The surface that this antibody Fv covers on its target, a flavin reductase family protein from Actinomycetes, is made of β-strands and neighbouring loops. The strands mix charged and hydrophobic side chains, while the loops contribute several prolines along with aliphatic and acidic residues. All structures and binding outcomes described here are computed, not measured.

The target sequence is: MTANVDERPIASSLRRTARRFATGVTVVAVRRGAETYGLTANSFLTLSLEPPLIGVSVTARGRMRRLTEPGGHFGVSILCGHQHEYAQHFAAHARAGLPPHLPPLITDGTPAPLVPGCAAYFVCRIEHIYPVGDHDLIVGEVIECDAPNLEEPPLIFLDGGYRTAGDEVSDD

The starting design is: VH: EVQLQESGPSLVKPSQTLSLTCSVTGDFIYISGQSWIRKFPGNKLEYMGYILIFGTTYYHPSLKSRISITRDTSKNQHYLQLSSVTTEDTATYYCANLVLGYWGEGTLVTVSA VL: DIVLTQSPATLSVTPGDSVSLSCRASQSVGMRLHWYQQKSHESPRLLIKYANQLESGIPSRFSGSGSGTDFTLSINSVETEDFGMYFCQQSYTPNKTFGGGTKLEIK

In silico complex, binder last:
Amino acid sequence: MTANVDERPIASSLRRTARRFATGVTVVAVRRGAETYGLTANSFLTLSLEPPLIGVSVTARGRMRRLTEPGGHFGVSILCGHQHEYAQHFAAHARAGLPPHLPPLITDGTPAPLVPGCAAYFVCRIEHIYPVGDHDLIVGEVIECDAPNLEEPPLIFLDGGYRTAGDEVSDD
Amino acid sequence: EVQLQESGPSLVKPSQTLSLTCSVTGDFIYISGQSWIRKFPGNKLEYMGYILIFGTTYYHPSLKSRISITRDTSKNQHYLQLSSVTTEDTATYYCANLVLGYWGEGTLVTVSA
Amino acid sequence: DIVLTQSPATLSVTPGDSVSLSCRASQSVGMRLHWYQQKSHESPRLLIKYANQLESGIPSRFSGSGSGTDFTLSINSVETEDFGMYFCQQSYTPNKTFGGGTKLEIK
Repeated sequence: MTANVDERPIASSLRRTARRFATGVTVVAVRRGAETYGLTANSFLTLSLEPPLIGVSVTARGRMRRLTEPGGHFGVSILCGHQHEYAQHFAAHARAGLPPHLPPLITDGTPAPLVPGCAAYFVCRIEHIYPVGDHDLIVGEVIECDAPNLEEPPLIFLDGGYRTAGDEVSDD
Repeated sequence: EVQLQESGPSLVKPSQTLSLTCSVTGDFIYISGQSWIRKFPGNKLEYMGYILIFGTTYYHPSLKSRISITRDTSKNQHYLQLSSVTTEDTATYYCANLVLGYWGEGTLVTVSA
Repeated sequence: DIVLTQSPATLSVTPGDSVSLSCRASQSVGMRLHWYQQKSHESPRLLIKYANQLESGIPSRFSGSGSGTDFTLSINSVETEDFGMYFCQQSYTPNKTFGGGTKLEIK
């Protein structure tokens, strides 16, 4: 019945397996008072067109979750390929500020911080937060979105690494 | 609460440029997504255009040659300019955030010699 | 431009009556149809967004229905503060358009 087999925990297998699913890369950002906080995430998804809703999954006990509540705001910036340093920075627990060559997040004129020069962005009002195991799904109504840099290739996360998009697959 | 207030001249001569300011105040400042709308005598409303956080604009095609919408995020203001006005541009002008449903009080602008 | 046609142009009612206001679009706007109220000398006030979603702070006697080309704003048991102009607005195209309005007045 039982085999004496060294089985990997399902959680680590899930992480490895999921990395085969290529995703874009986002920085999810919030502002509380004078504090800004950003978090690199690939858990972005569109949920509804009418009303316009998006979602981001964050760890339930993480700092991003503690800074979010219904009625609050958050920004989602889809990164360009040349912006991988923003992704590295907001994925790390480093306490240092952004490298000097990276422009700071845009906070003026927006209820939530955005990455300057991003491929596309969403500014959202939080409608619901749903517990989902060890993560919470933050659902936001989109109050503004745009794709100001359509000619820039997006940043891709695949196999645990950052990449840029290759050439379009053609029928010719 | 967010409040919007239009300001500018109430009388403009034909062929001149109409310039209006929208000032944004309140609990949070959201300059982007701001639109200009005008209401003609007879209660017809016309959407004029908008400006987004990174400066992308949309202008109604009938106005595209004459309209400019800009913003100054440091002053929490956005601006409407409409050039080469005629008496047909006489209207009450509103700034509004149509996504959040906030409108200013409106300002009547009369174009006459 | 998408033309929004509102009917009737004027609706005279007694407080306590229930009423329905119509907005018809010249082509489909999906659910991207919104309703505003404007009383004399006041700014427009958003009532209903996305055809049927009641805006926060708006009394539950207001409701919206419809999709595509035919939309209805309903007021269940009109109160004296409800008299004024009502107009619809579509956001399906970047060139947003407004209806001509319905005046709700006391009989």

Numbering runs sequentially along each chain. Binder residues carry the prefix VH or VL, and residues without a prefix belong to the target. Each variant is made from the template, the best design so far.

The first variant carries VH Ile29→His, VH Leu98→Phe and VH Val99→Ile. Of the two, starting design and variant, the better predicted binder is the variant. In CDR-H1, VH Ile29 only grazes the Gly109–Pro111 loop, whereas the histidine lies against Arg31 and hydrogen-bonds to it. In CDR-H3, VH Phe98 reaches Glu144, where the leucine has no steady contact, and VH Ile99 keeps the contact with Ile143. The added contacts plausibly explain the gain, though no single change can be credited. All three enter the template.

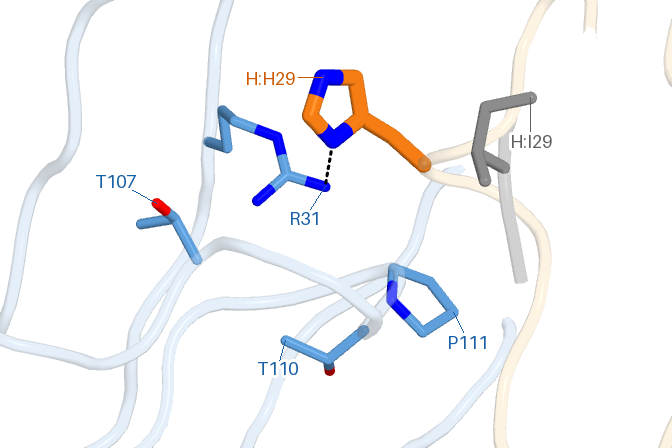
VH Ile29→His is shown with Arg31, Thr110 and Pro111, with the old side chain gray, the new one orange and target residues blue. In every panel, a dashed line is a polar contact in that particular model; the text counts only contacts that most of the models share.

Under VH Ser32→Thr, VH Leu52→Asn and VL Gly30→Pro, predicted affinity goes down sharply. VH Thr32 rests on Pro111 and Ile143 instead of Glu144. In CDR-H2, VH Leu52 lies across Glu144 and Asp146; the asparagine trades this packing for hydrogen bonds to Tyr121 and Asp146, and VH Thr56 loses its own bond to Asp146. Polar groups must shed water to pair up, so the new bonds may not repay what is lost. VL Pro30, like the glycine, only brushes Glu50.

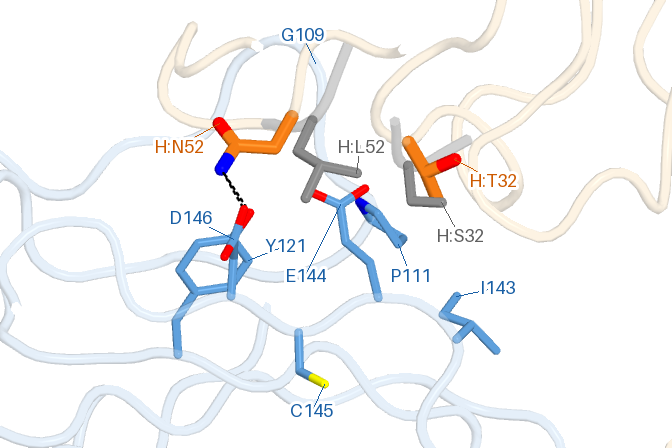
VH Ser32→Thr and VH Leu52→Asn are shown with Pro111, Tyr121, Ile143, Glu144 and Asp146.

With VH Tyr30→Lys, VH Leu52→Asn and VH Phe54→Met, the Fv is expected to bind far less avidly. The ring of VH Tyr30 rests against His73, which the lysine scarcely reaches. VH Asn52 again exchanges packing for hydrogen bonds. VH Met54 keeps the phenylalanine's contacts with Ile106, Leu114 and Tyr121 but not those with Cys118 and Pro148. Packing thins at every changed site, so the blame cannot be apportioned.

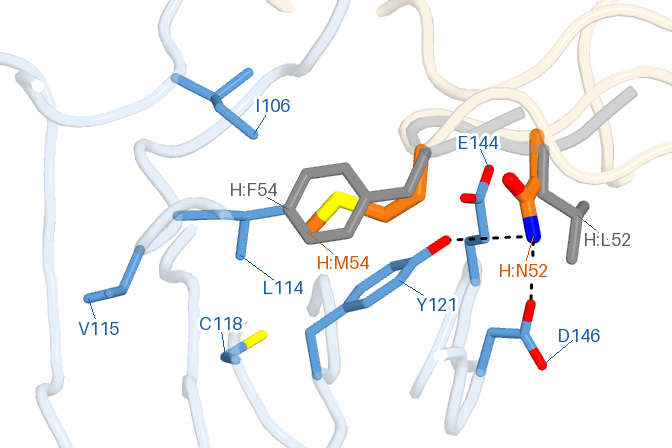
VH Phe54→Met and VH Leu52→Asn appear with Ile106, Leu114, Tyr121 and Asp146.

After VH Phe28→Ile, VH Ile53→Val and VH Phe54→Met, modelled binding improves. VH Val53 gives up Tyr121 but keeps Thr110, Leu114 and the backbone hydrogen bond to Glu144. The flexible VH Met54 fits the hydrophobic patch of Ile106, Leu114, Cys118 and Tyr121, losing only Pro148. Neither residue at VH 28 makes steady contact. The gain may be indirect, since VH Ser32 now hydrogen-bonds to Glu144 and VL Gln53 meets Pro51. All three changes are carried forward, and the methionine now seems a less likely cause of the preceding loss.

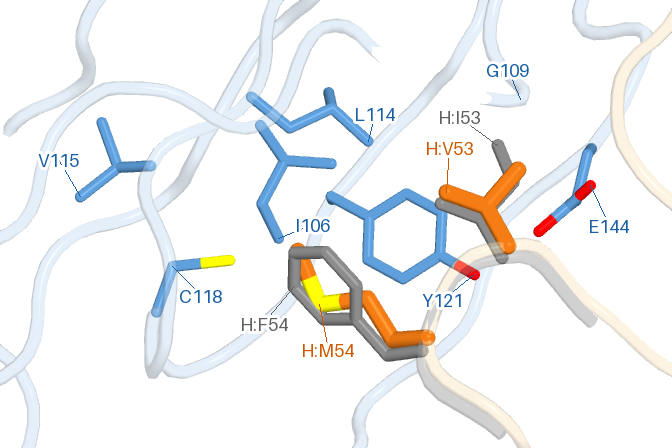
VH Phe54→Met and VH Ile53→Val are drawn with Ile106, Leu114, Cys118, Tyr121 and Glu144.

Between the template and a variant with VH Leu52→Asn, VL Arg32→Ser and VL Asn52→Ser, the better predicted binder is the template. In CDR-L1, VL Arg32 forms a salt bridge with Glu50 and a hydrogen bond to the Leu49 backbone, while the short, neutral serine offers only a hydrogen bond to Glu50. VH Asn52 bonds to Tyr121 and Asp146, and the bond from VH Thr56 disappears again. Either loss could matter. VL 52 has no steady contact before or after.

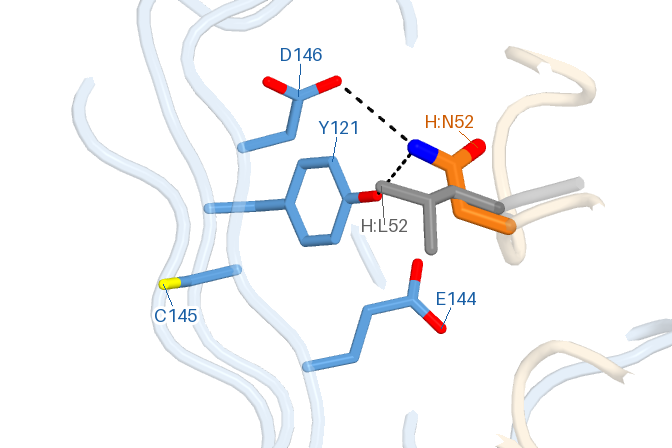
VH Leu52→Asn is shown beside Tyr121, Glu144 and Asp146.

Under VH Val53→His, VH Thr56→Tyr and VL Tyr50→Met, computed affinity falls steeply. The variant cannot be placed on the target with confidence, so its contacts are unknown. In the template, VH Val53 sits against Thr110, Leu114 and Glu144, VH Thr56 bonds to Asp146, and VL Tyr50 covers Pro51 and Pro52. Crowding by the larger CDR-H2 side chains is one possible cause.

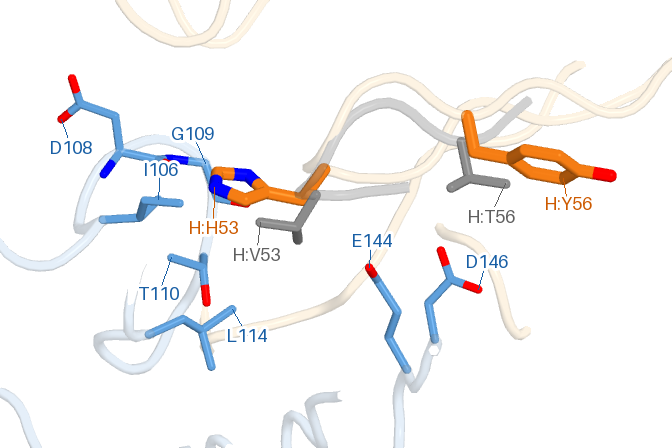
VH Val53→His and VH Thr56→Tyr, laid onto the template's pose, are shown with Thr110, Leu114, Glu144 and Asp146.

With VH Gly101→Glu, VL Met31→Lys and VL Tyr50→Trp, the Fv is predicted to bind more avidly. VH Glu101 in CDR-H3 forms a salt bridge with Arg125, where the glycine has no steady contact. This may also ease the repulsion between Arg125 and the nearby VL Lys49. In CDR-L2, VL Trp50 retains Pro51 and Pro52, whose rings suit an aromatic face, and extends to Glu50. VL Lys31 keeps the methionine's packing and backbone bond with Glu50. Although VL Arg32 loses its bond to Leu49, the three changes together give the new template.

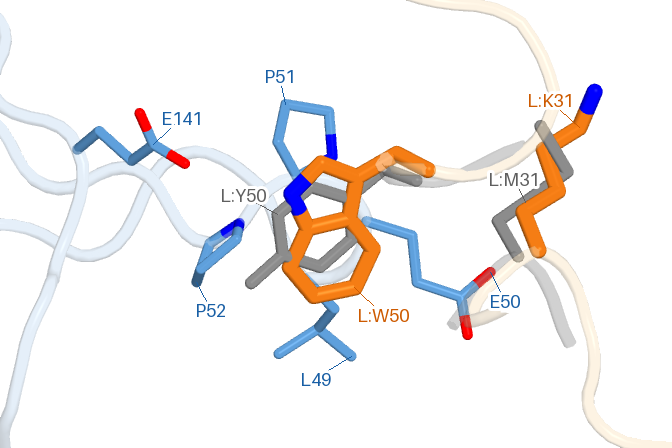
VL Tyr50→Trp and VL Met31→Lys appear with the target's Leu49, Glu50, Pro51 and Pro52.

Modelled binding after VH Ser32→His, VH Leu52→Arg and VL Val29→Thr deteriorates. VH His32 preserves the hydrogen bond to Glu144 but shifts its packing to Ile143. VH Arg52 keeps the leucine's partners and adds a salt bridge with Asp146, and VL Thr29 loses only a glancing touch on Glu50. These contacts do not explain the decline, and they show that an added charge pair is no guarantee of a better design.

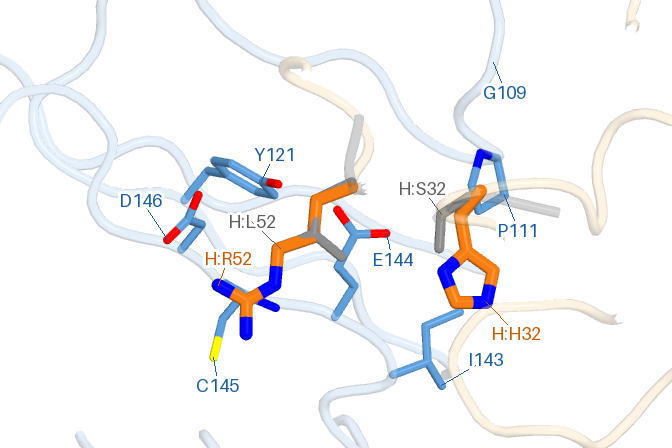
VH Ser32→His and VH Leu52→Arg are drawn with Ile143, Glu144 and Asp146.

Of the template and a variant bearing VH Met54→Phe, VH Ile99→Asn and VL Trp50→Tyr, the template is the better computed binder. VH Phe54 touches the same residues as the methionine, while VL Tyr50 no longer reaches Glu50. VH Asn99 gains a hydrogen bond to the Ile143 backbone but sets a polar amide against that hydrophobic residue. Poorer packing there or on the proline loop could account for the result.

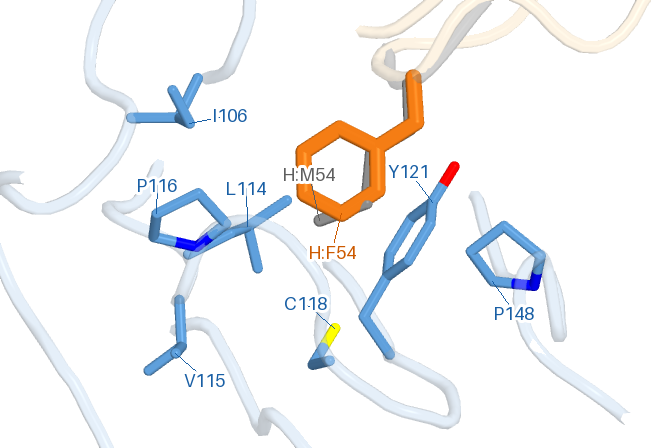
VH Met54→Phe is shown among Ile106, Leu114, Cys118 and Tyr121.

Under VH His29→Glu, VH Ser32→Ala and VH Leu52→Asn, predicted affinity drops a long way. Despite its complementary charge, VH Glu29 hardly meets Arg31, and the histidine's hydrogen bond is gone. VH Ala32 has no hydroxyl to offer Glu144. VH Asn52 again bonds to Tyr121 and Asp146 as VH Thr56 loses its bond. The established hydrogen bonds appear to be worth more than their replacements.

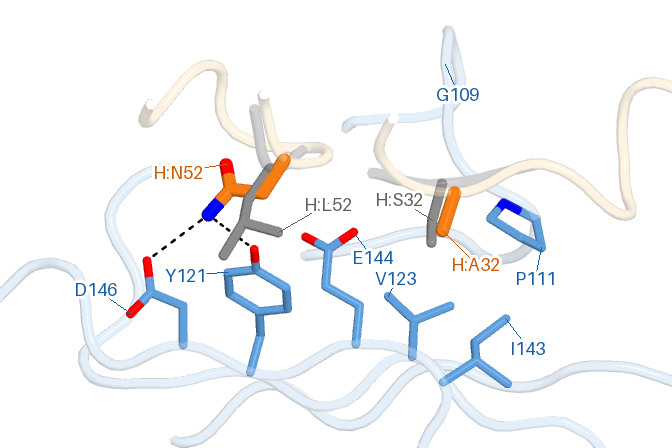
VH Ser32→Ala and VH Leu52→Asn appear with Pro111, Tyr121, Glu144 and Asp146.

With VH Val53→Ser, VL Arg32→Glu and VL Trp50→Tyr, the Fv is expected to bind less avidly. VH Ser53 adds a hydrogen bond to Glu144 and touches Tyr121, but abandons Thr110 and Leu114. VL Glu32 puts a negative charge beside Glu50, turning a salt bridge into a likely repulsion, and VL Tyr50 again falls short of Glu50. Each could contribute.

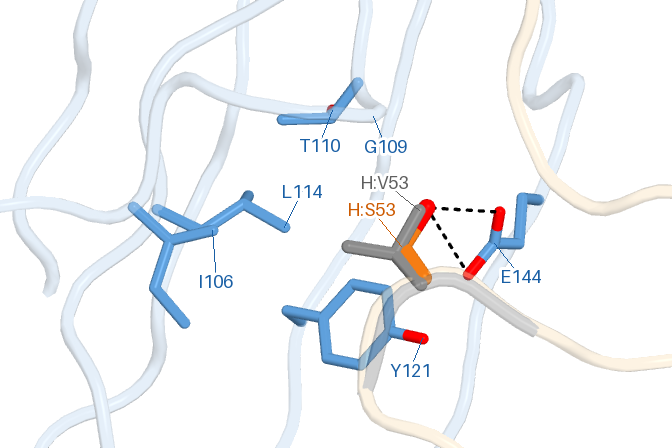
VH Val53→Ser is drawn with Thr110, Leu114, Tyr121 and Glu144.

After VH Met54→Trp, VH Ile99→Val and VL Gly30→Thr, computed binding deteriorates greatly. No reliable arrangement of the complex emerges, so any explanation is tentative. Valine at VH 99 contacts Ile143 in the starting design, and VL Gly30 is peripheral. Suspicion therefore falls on the tryptophan, which may be too large for the patch that VH Met54 occupies.

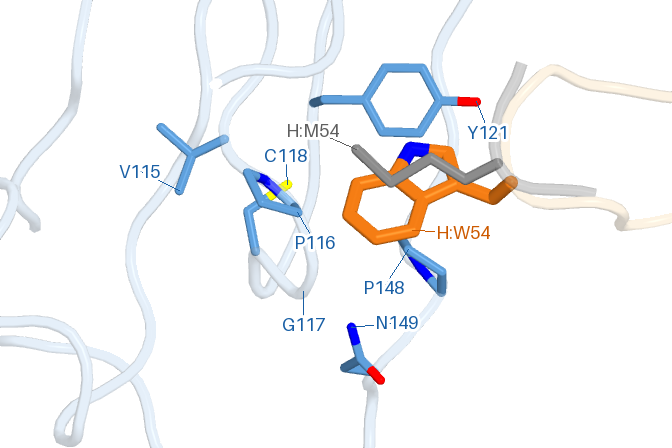
VH Met54→Trp, superimposed on the template's pose, is shown with Val115, Cys118, Tyr121 and Pro148.

Between the template and a variant with VH Ser32→Met, VH Leu52→Phe and VH Val53→Phe, the better predicted binder is by far the template. VH Met32 spreads over Thr110, Pro111, Val123 and Glu144 but lacks the serine's hydrogen bond. VH Phe52 finds no new partner. VH Phe53 reaches Ile106 and Gly109, while VH Met54 loses Ile106 and the framework residue VH Thr73 loses Asp108. The extra bulk seems to displace neighbours from their contacts.

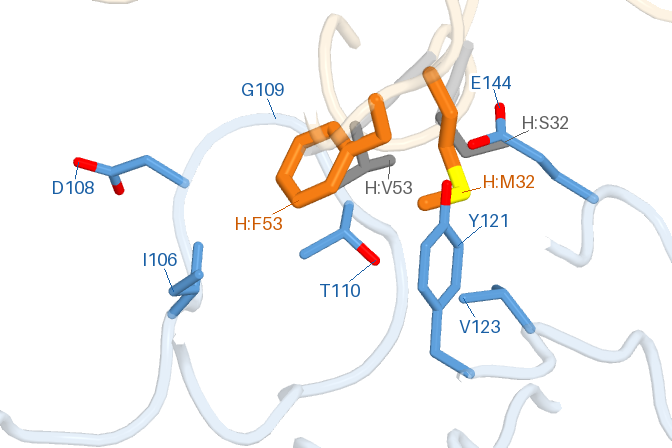
VH Val53→Phe and VH Ser32→Met appear with Ile106, Gly109, Thr110, Val123 and Glu144.

Under VH Ile31→Thr, VH Ser32→Lys and VH Leu52→Tyr, modelled affinity goes down markedly. The complex is too uncertain for new contacts to be read. In the template, VH Ile31 only skims the Gly109–Pro111 loop, whereas VH Ser32 and VH Leu52 both lie against Glu144. There may be too little room there for lysine and tyrosine, even though lysine carries the opposite charge to the glutamate.

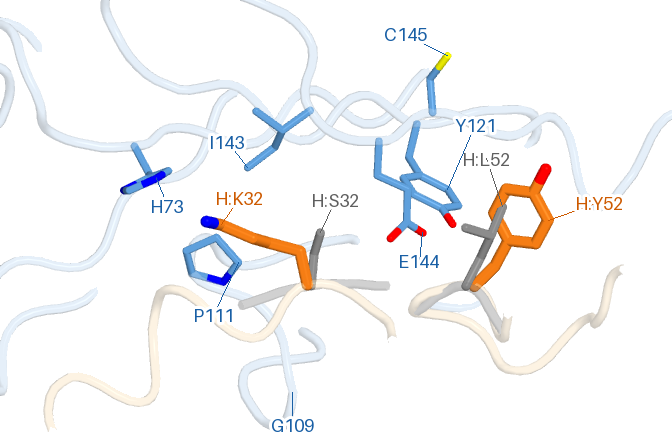
VH Ser32→Lys and VH Leu52→Tyr, laid onto the template's pose, are drawn with Pro111, Tyr121, Ile143 and Glu144.

The best design overall combines VH Phe28→Ile, VH Ile29→His, VH Ile53→Val, VH Phe54→Met, VH Leu98→Phe, VH Val99→Ile, VH Gly101→Glu, VL Met31→Lys and VL Tyr50→Trp. It is predicted to bind far better than the starting design, and its interface is modelled with confidence.

Its sequence is: VH: EVQLQESGPSLVKPSQTLSLTCSVTGDIHYISGQSWIRKFPGNKLEYMGYILVMGTTYYHPSLKSRISITRDTSKNQHYLQLSSVTTEDTATYYCANFILEYWGEGTLVTVSA VL: DIVLTQSPATLSVTPGDSVSLSCRASQSVGKRLHWYQQKSHESPRLLIKWANQLESGIPSRFSGSGSGTDFTLSINSVETEDFGMYFCQQSYTPNKTFGGGTKLEIK

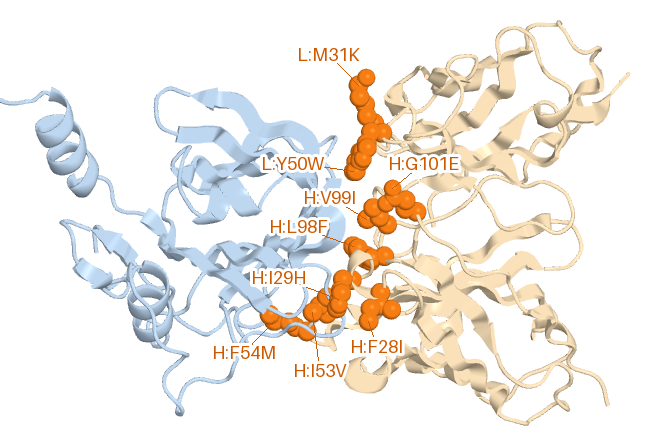
The whole final complex is shown with the target pale blue, the binder pale orange and the side chains that differ from the start as orange spheres.

The predictions favour a binder that closely surrounds Glu144, with a small hydrogen-bonding serine at VH 32, backbone bonds from VH Gly33 and VH Val53, and nonpolar cover from VH Leu52 and VH Phe98. Beside this centre they favour hydrophobic side chains of moderate size: valine at VH 53 against Thr110 and Leu114, methionine at VH 54 on the patch around Ile106 and Tyr121, and isoleucine at VH 99 on Ile143. The preferred polar pairings are VH His29 with Arg31, VH Thr56 with Asp146, and an acid at VH 101 with Arg125. On the Glu50–Pro52 loop, the preference is for a positive charge at VL 32 and a broad aromatic ring at VL 50.

They disfavour extra bulk at VH 32 and VH 52–54, trading nonpolar packing for polar groups at VH 52, VH 53 or VH 99, and placing an acid next to Glu50. Every variant that replaces VH Ser32 or VH Leu52 is predicted to bind less well. Because the changes always come in groups, these preferences are firmer for the combinations than for any single residue.